# Side-chain edits in a minibinder against MntR

The target was the bacterial transcriptional regulator MntR.

Target sequence: MGALTEGLEDYLEAVLLEEKDRRFVRTKDLAKRLGVTSPSVSAAVKALATAGLVNHESYGHIELTPKGRKRAQLVYSRHRTLYRLFAKTLGLPARISETNACAMEHRLDAGAVRKLMRLLEFLERKAGASDAFAAELEKALGDD

Starting minibinder sequence: SEREREIDEFFAALINIVWDRFQFVDDILDARGRQIEAAGGENEEALLAALEAEDDRSDRARTEMLFELQEMEEAELAQ

Predicted complex (target, then binder):
């Protein structure tokens, strides 16, 4: 089940993402998104509520607290940065890029991810300004 | 501590403001994408690719601002 903190961050991110499509987030929505059982979701939501990261009120609705929302937003941003690395910079297939991003997003500190983002922007700028550099980069990353 | 809680709440509010602004941009881009798909046409692929580039640029800007705020919070907590 991975480290407890990593697992709980996945649930927080899932609540944030479900809010985009739904007015009220329910345990069944999270279970479907995460591919886990409803009892597993209920246990995680209870732990998140105890930590002050969500409110789980009547009728089974789940709502991020301000503290929980802050953490969820930061986790999501790390996920997106890593996905961009794998999918766009390294050219990996979308499914593999998503799997890698999910596996890594909980292990990097903000400073490291920010430097990675800046490195990616530098490479894209150089590749955009020089066809020779772009070809060199693609060759270095490819199998030939 | 109460100071740590106050710092946490202050930066949570700032991060949420940044998030909401970029969520509004995301909603506009999503709506435009649906319009392009509904219209169809021979340049649909190129229009959607340009829209994806705008979405990527917006997401990078949001990410940078959020990480800057997180670093500032960490610095405040270290004092």
């Amino acid at each position: 089940m991975g480290a407890l903190t990593e697992g709980l961050e996945d649930y927080l991110e899932a609540v944030l993402l479900e809010e985009k499509d739904r007015r009220f987030v329910r345990t069944k929505d999270l279970a479907k998104r995460l591919g886990v059982t409803s009892p597993s979701v209920s246990a995680a939501v209870k732990a998140l509520a105890t930590a002050g990261l969500v409110n789980h009120e009547s009728y089974g609705h789940i709502e991020l607290t301000p503290k929980g929302r802050k953490r969820a937003q930061l986790v999501y941003s790390r996920h997106r940065t890593l996905y961009r690395l794998f999918a766009k910079t390294l050219g990996l297939p979308a499914r593999i890029s998503e799997t890698n991003a999910c596996a890594m997003e909980h292990r990097l500190d903000a400073g490291a991810v920010r430097k990675l983002m800046r490195l990616l922007e530098f490479l894209e700028r150089k590749a955009g300004a020089s066809d020779a550099f772009a070809a060199e980069l693609e060759k270095a990353l490819g199998d030939d | 501590s109460e100071r740590e809680r106050e710092i946490d709440e202050f930066f949570a509010a700032l991060i949420n403001i940044v998030w909401d602004r970029f969520q509004f941009v995301d909603d506009i881009l999503d709506a435009r994408g649906r319009q392009i798909e509904a219209a169809g046409g021979e340049n649909e692929e190129a229009l959607l690719a340009a829209l994806e580039a705008e979405d990527d640029r917006s997401d990078r800007a949001r990410t940078e601002m959020l990480f800057e705020l997180q670093e500032m919070e960490e610095a405040e907590l270290a004092q």

All structures and binding effects described here were predicted by a model, and experiments might show something different.

## Round 1: E68D

The starting design served as the first template, meaning the best design so far, on which each edit was made. E68D shortened Glu68, in the binder's second helix, which lay against the target's Arg114 and formed a salt bridge with it. Compared with the template, the edit produced about equivalent predicted binding and was not kept. Asp68 retained the salt bridge without the close packing, suggesting that the extra length of glutamate added little.

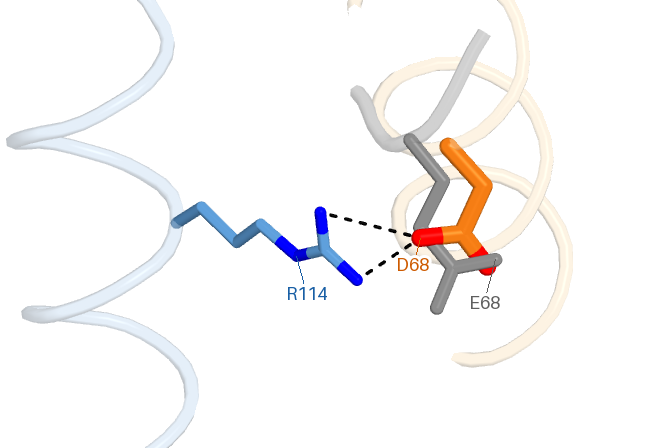
E68D beside the target's Arg114, with the old side chain in gray, the new one in orange and the target in blue. The close-ups each come from a single predicted structure, whose polar contacts are dashed; a bond that most other predictions lack is treated as absent in the text.

## Round 2: D8E

D8E lengthened Asp8, in the binder's first helix, which formed a salt bridge with the target's Lys70. With this edit, the modelled complex seemed about as tightly bound, and the template stood. Glu8 only grazed Lys70, while the target's Leu74 exchanged contact with the binder's Ile15 for contact with its Phe67. Either the salt bridge was worth little or the repacking offset its loss.

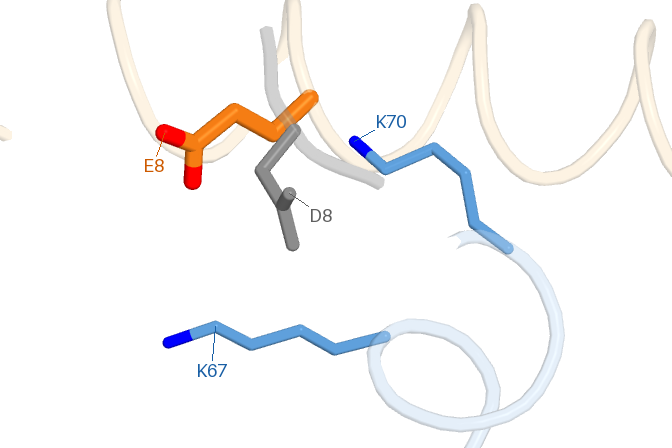
D8E with the target's Lys67 and Lys70.

## Round 3: E68Y

E68Y put an aromatic ring in place of the binder's Glu68, an ionic partner of the target's Arg114. Its effect on predicted binding was essentially neutral, so Glu68 stayed. Tyr68 found no lasting partner, and the binder's Glu64 lost its salt bridges to the target's Arg114 and Arg118, although binder Asp59 gained a hydrogen bond to target Tyr76. Taken with E68D, this suggested that position 68 contributed little.

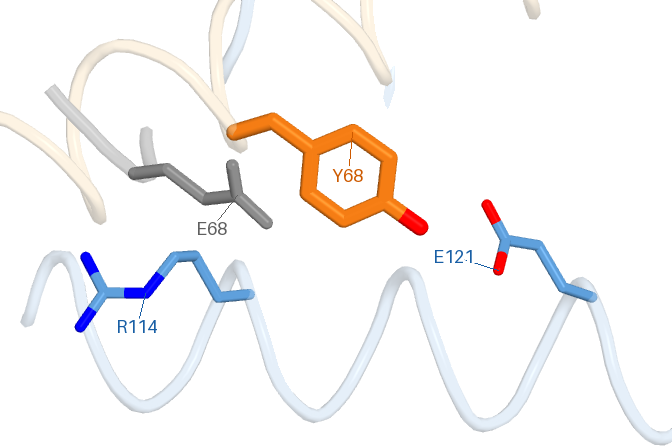
E68Y with the target's Arg114 and Glu121.

## Round 4: L66M

L66M replaced the binder's Leu66, which rested on the target's Gln73 and Leu74 from the second helix, with unbranched methionine. The change seemed to do almost nothing to predicted binding and was set aside. Met66 merely brushed those residues and the target's Ser77, and contacts elsewhere were both gained and lost. Snug packing at this position was probably not essential.

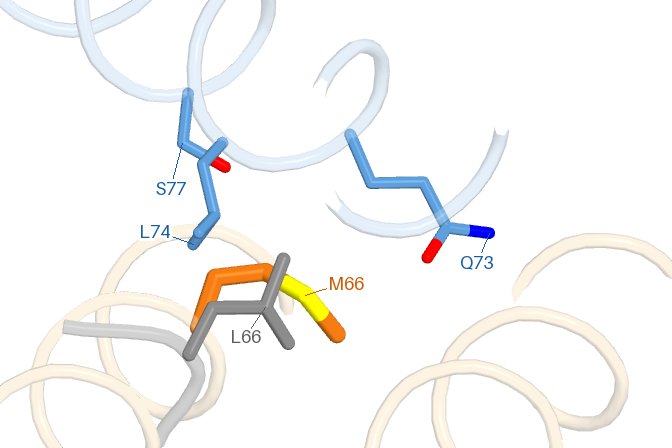
L66M with the target's Gln73, Leu74 and Ser77.

## Round 5: D55P

D55P introduced proline into the binder's second helix at Asp55, which had only a glancing contact with the target's Arg80. Relative to the template, it produced looser predicted binding and was rejected. The variant could not be placed reliably on the target. With so little direct contact to lose, the likelier cause lay in the backbone: proline lacks the amide hydrogen needed for helical hydrogen bonding, and may have distorted the helix that carried most of the interface.

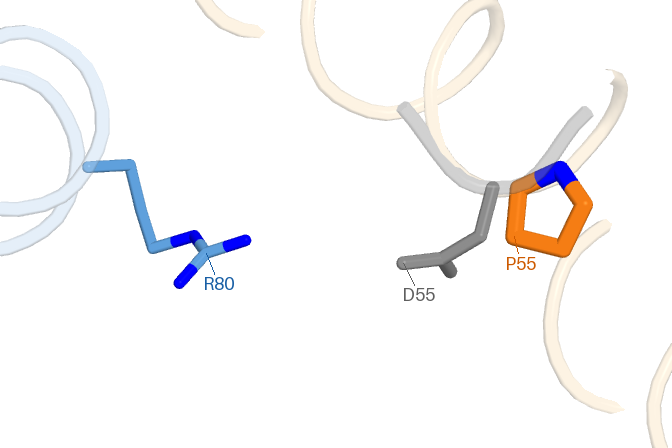
D55P with the target's Arg80.

## Round 6: W19Q

W19Q substituted glutamine for Trp19, in the binder's first helix, whose indole nestled against the target's Leu16, Gln73 and Tyr76. With this edit, the computed complex seemed more loosely bound, and tryptophan was retained. No dependable arrangement of the two proteins emerged. A smaller, polar side chain presumably could not replace the broad surface that the indole offered to the target's leucine and tyrosine.

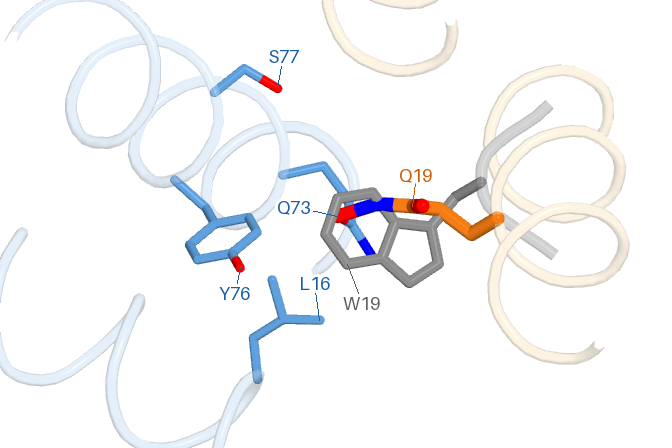
W19Q with the target's Leu16, Gln73, Tyr76 and Ser77.

## Round 7: F67Q

F67Q placed an amide at Phe67, in the binder's second helix, where the ring sat among the target's Ser77, Arg78, Val113 and Arg114. The effect on predicted binding was detrimental, and the template was unchanged. The binder's position became uncertain, leaving no new contacts to interpret. Valine and the hydrocarbon stems of arginines can form a nonpolar pocket, which glutamine probably filled less well.

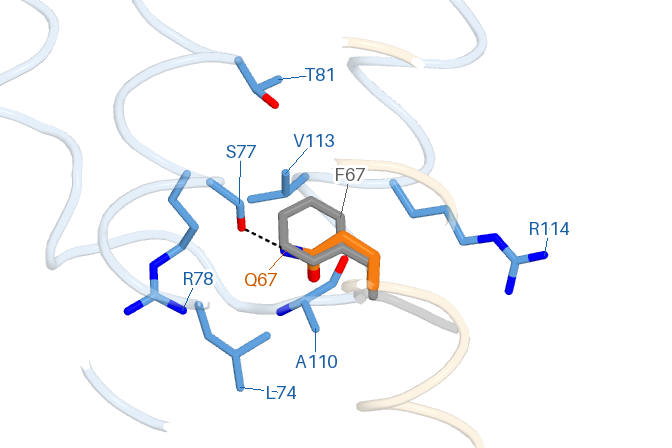
F67Q among target residues including Ser77, Arg78, Val113 and Arg114.

## Round 8: D30S

D30S removed the charge of Asp30, a residue of the binder's first helix with no persistent target contact in this template. The change seemed to make no real difference to predicted binding and was not carried forward. Ser30 likewise held no partner, and the binder's Ile15 slipped off the target's Leu74. The result was consistent with a peripheral position.

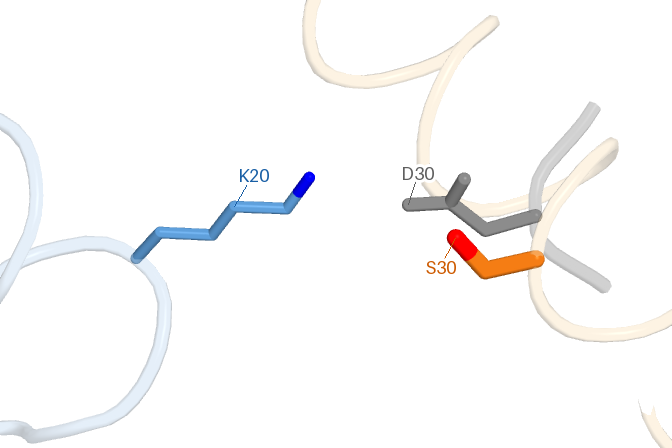
D30S with the target's Lys20.

## Round 9: F67D

F67D exchanged the binder's Phe67 for a short acid, where the ring had touched the target's Ser77, Arg78, Val113 and Arg114. Set against the template, the edit gave looser predicted binding and was dropped. The model offered no trustworthy bound structure. Although arginines were nearby, their attraction probably could not repay the lost aromatic packing and the cost of partly burying a carboxylate.

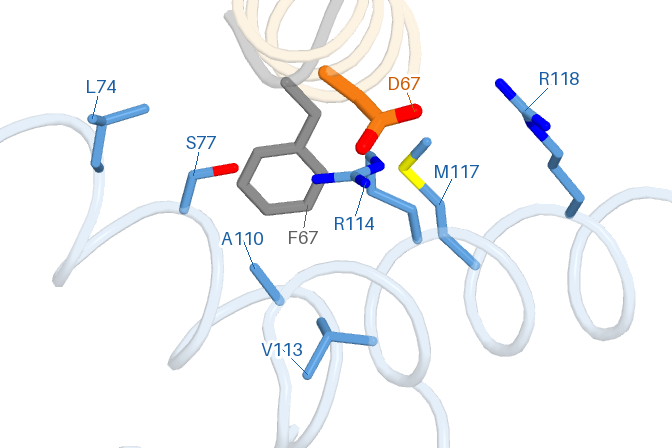
F67D among target residues including Ser77, Val113, Arg114 and Met117.

## Round 10: I15M

I15M introduced methionine at Ile15, in the binder's first helix, which leaned on the target's Lys70, Gln73 and Leu74. With this edit, the modelled complex seemed far more tightly bound, and the variant became the template.

Met15 touched Lys70 and Leu74 but not Gln73. The binder's Asn16 traded its hydrogen bond to the target's Gln73 for packing against Arg69, and binder Asp59 gained a hydrogen bond to target Tyr76. A flexible, unbranched side chain may have let the helices settle better, though these mixed contact changes did not clearly explain so large a gain.

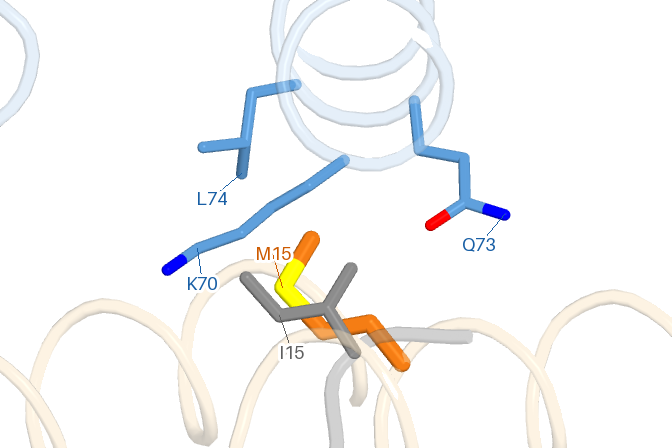
I15M with the target's Lys70, Gln73 and Leu74.

## Round 11: Q70E

Q70E added a negative charge at Gln70, in the binder's second helix, which in the new template lay against the target's Leu74 and hydrogen-bonded to its Arg114. The effect on predicted binding was strongly favorable, and the edit joined I15M in the template.

Glu70 kept the Leu74 contact and now formed a salt bridge with Arg114, while the hydrogen bond from binder Asp59 to target Tyr76 disappeared. Because glutamate has nearly the shape of glutamine, it probably added electrostatic attraction at little cost to packing.

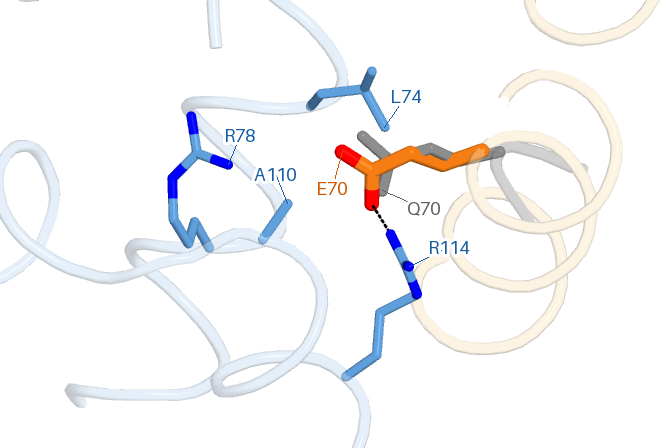
Q70E with the target's Leu74, Arg78, Ala110 and Arg114.

## Round 12: E73D

E73D shortened Glu73, late in the binder's second helix, which formed a salt bridge with the target's Lys70. The change seemed to hurt predicted binding greatly and was discarded. Where the variant would sit on the target was unclear. Since the charge was preserved, the cause may have been aspartate's shorter reach toward the lysine or its weaker tendency to form a helix.

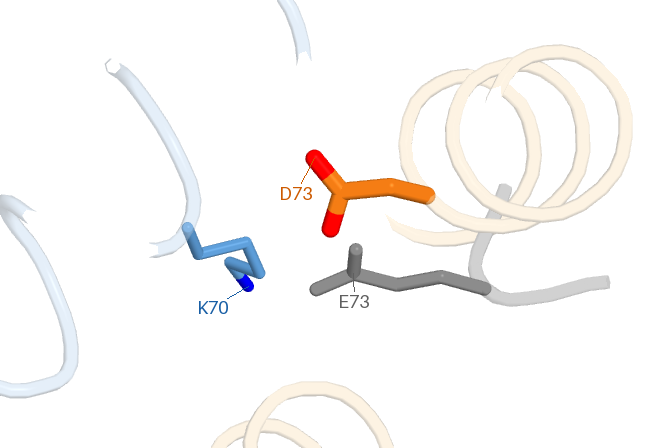
E73D, superimposed on the template's pose, with the target's Lys70.

## Round 13: D26E

D26E extended Asp26, in the binder's first helix, which only just reached the target's Lys20. Compared with the template, it produced roughly equivalent predicted binding, and Asp26 remained. Glu26 formed a salt bridge with Lys20, and binder Asn16 regained its hydrogen bond to target Gln73. These additions brought no evident benefit, perhaps because water competes well for polar groups at the rim of an interface.

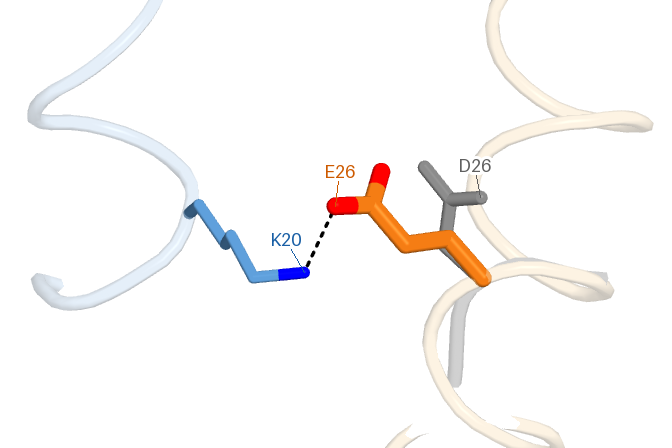
D26E with the target's Lys20.

## Round 14: R60Y

R60Y put tyrosine at Arg60, in the binder's second helix, which formed salt bridges with the target's Glu121 and Glu124 while lying against its like-charged Arg84. With this edit, the computed complex seemed more loosely bound, so arginine was kept. Tyr60 contacted the target's Arg84, Met117 and Glu121 and hydrogen-bonded to the backbone of Met117 and Glu121. The lost salt bridges apparently outweighed both these contacts and any relief of repulsion.

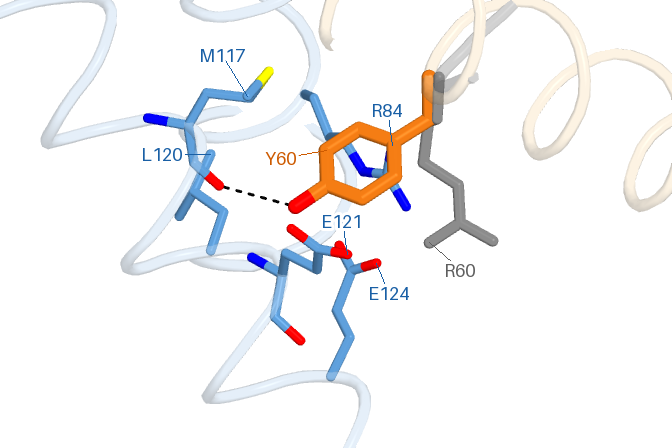
R60Y with the target's Arg84, Met117, Leu120, Glu121 and Glu124.

## Round 15: E70H

E70H substituted histidine for the binder's Glu70, which touched the target's Leu74 and paired with its Arg114. The effect on predicted binding was severely detrimental, and Glu70 stayed. His70 kept the Leu74 contact but made no salt bridge. The binder's Glu71 and Glu74 also lost their bridges to the target's Arg118 and Arg114, respectively, although binder Glu64 picked up both arginines. As glutamine, glutamate and histidine all touched Leu74, negative charge was probably what distinguished glutamate.

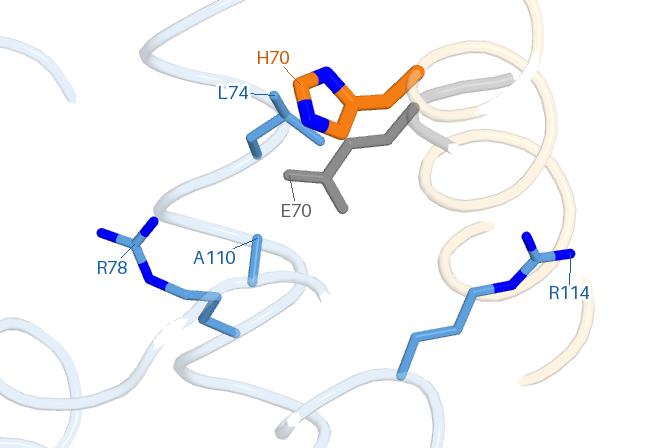
E70H with the target's Leu74, Arg78, Ala110 and Arg114.

## Round 16: F67W

F67W enlarged the binder's Phe67, which by now contacted the target's Met117 as well as Ser77, Arg78, Val113 and Arg114. The change seemed to hurt predicted binding badly and was not adopted. Trp67 kept all these neighbors and added a hydrogen bond to the target's Thr81, while the binder's distant Ala12 left target Pro66. The contacts did not account for so large a loss, though the bulkier ring may have shifted the binder's seating.

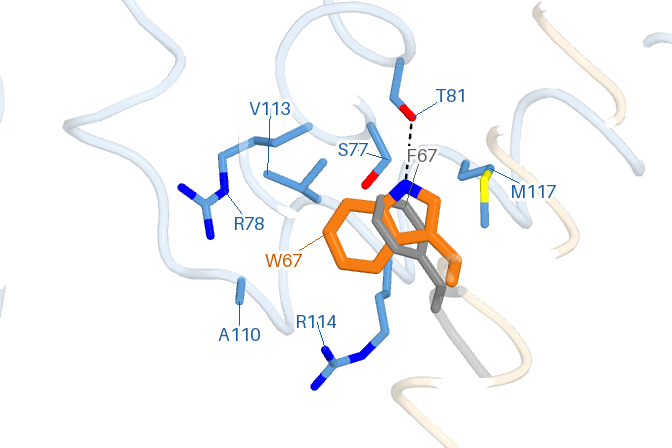
F67W among target residues including Arg78, Thr81, Val113 and Met117.

## Round 17: F67E

F67E placed glutamate where the binder's Phe67 was surrounded by the target's Ser77, Arg78, Val113, Arg114 and Met117. Relative to the template, it produced far looser predicted binding and was rejected. Glu67 formed a salt bridge with Arg78 but no longer lay against Ser77 or Met117, and the binder's Glu70, Glu71 and Glu74 lost their bridges to target arginines. The new ion pair seemed a poor exchange for the ring and the surrounding charge network.

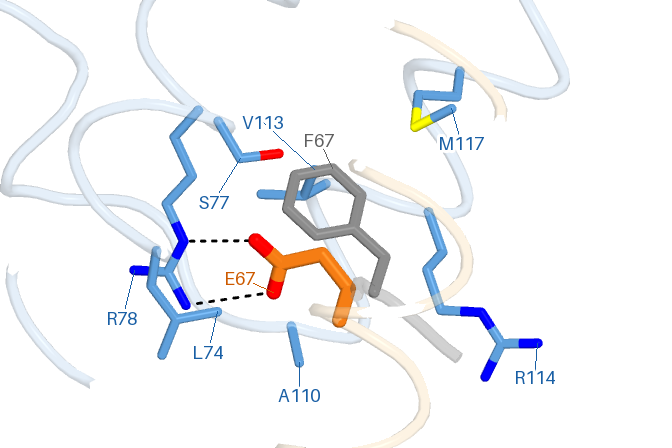
F67E among target residues including Ser77, Arg78, Arg114 and Met117.

## Round 18: F67Y

F67Y added a hydroxyl to the binder's Phe67, within the same pocket of target Ser77, Arg78, Val113, Arg114 and Met117. With this edit, the modelled complex seemed much more loosely bound, and the template was retained. Tyr67 kept those contacts, reached the target's Leu74 and Ala110, and hydrogen-bonded to the Leu74 backbone. The added contacts left the outcome unexplained, but crowding or the cost of burying the hydroxyl may have exceeded their value.

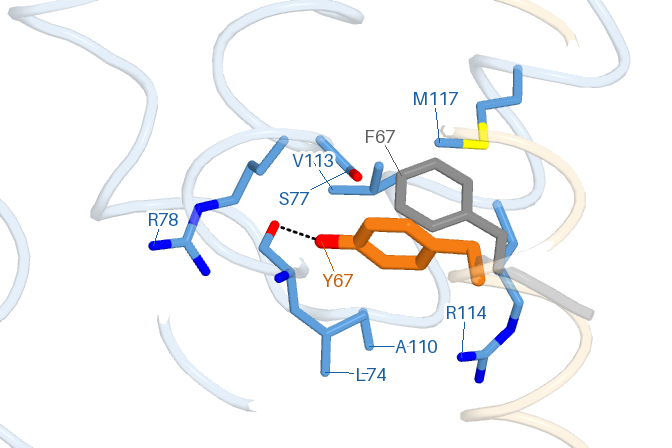
F67Y among target residues including Leu74, Ser77, Ala110 and Val113.

## The resulting design and what MntR favored

The best design carried I15M and Q70E and was predicted to bind far better than the starting minibinder, with a confidently modelled interface.

Final sequence: SEREREIDEFFAALMNIVWDRFQFVDDILDARGRQIEAAGGENEEALLAALEAEDDRSDRARTEMLFELEEMEEAELAQ

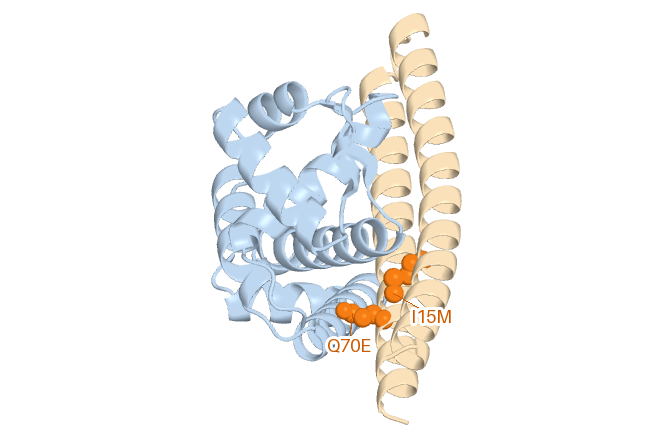
The final complex, with MntR in pale blue, the binder in pale orange and the side chains changed by I15M and Q70E as orange spheres.

The predictions favored a binder with well-fitted nonpolar anchors. On the first helix, these were a large aromatic at position 19, against the target's Leu16, Gln73 and Tyr76, and methionine in preference to isoleucine at position 15, against its Lys70 and Leu74. On the second helix, Phe67 suited the pocket around the target's Arg78, Val113 and Met117 better than any polar, acidic or larger aromatic replacement tried.

Around these anchors, the predictions favored specific charge pairs: binder Glu70 with target Arg114, binder Glu73, at its full length, with target Lys70, and binder Arg60 with target Glu121 and Glu124. Binder positions 8, 26, 30, 66 and 68 tolerated the edits tried without benefiting from them. The predictions argued against proline at position 55, against disturbing those charge pairs, and against giving up Phe67 for an extra hydrogen bond or salt bridge.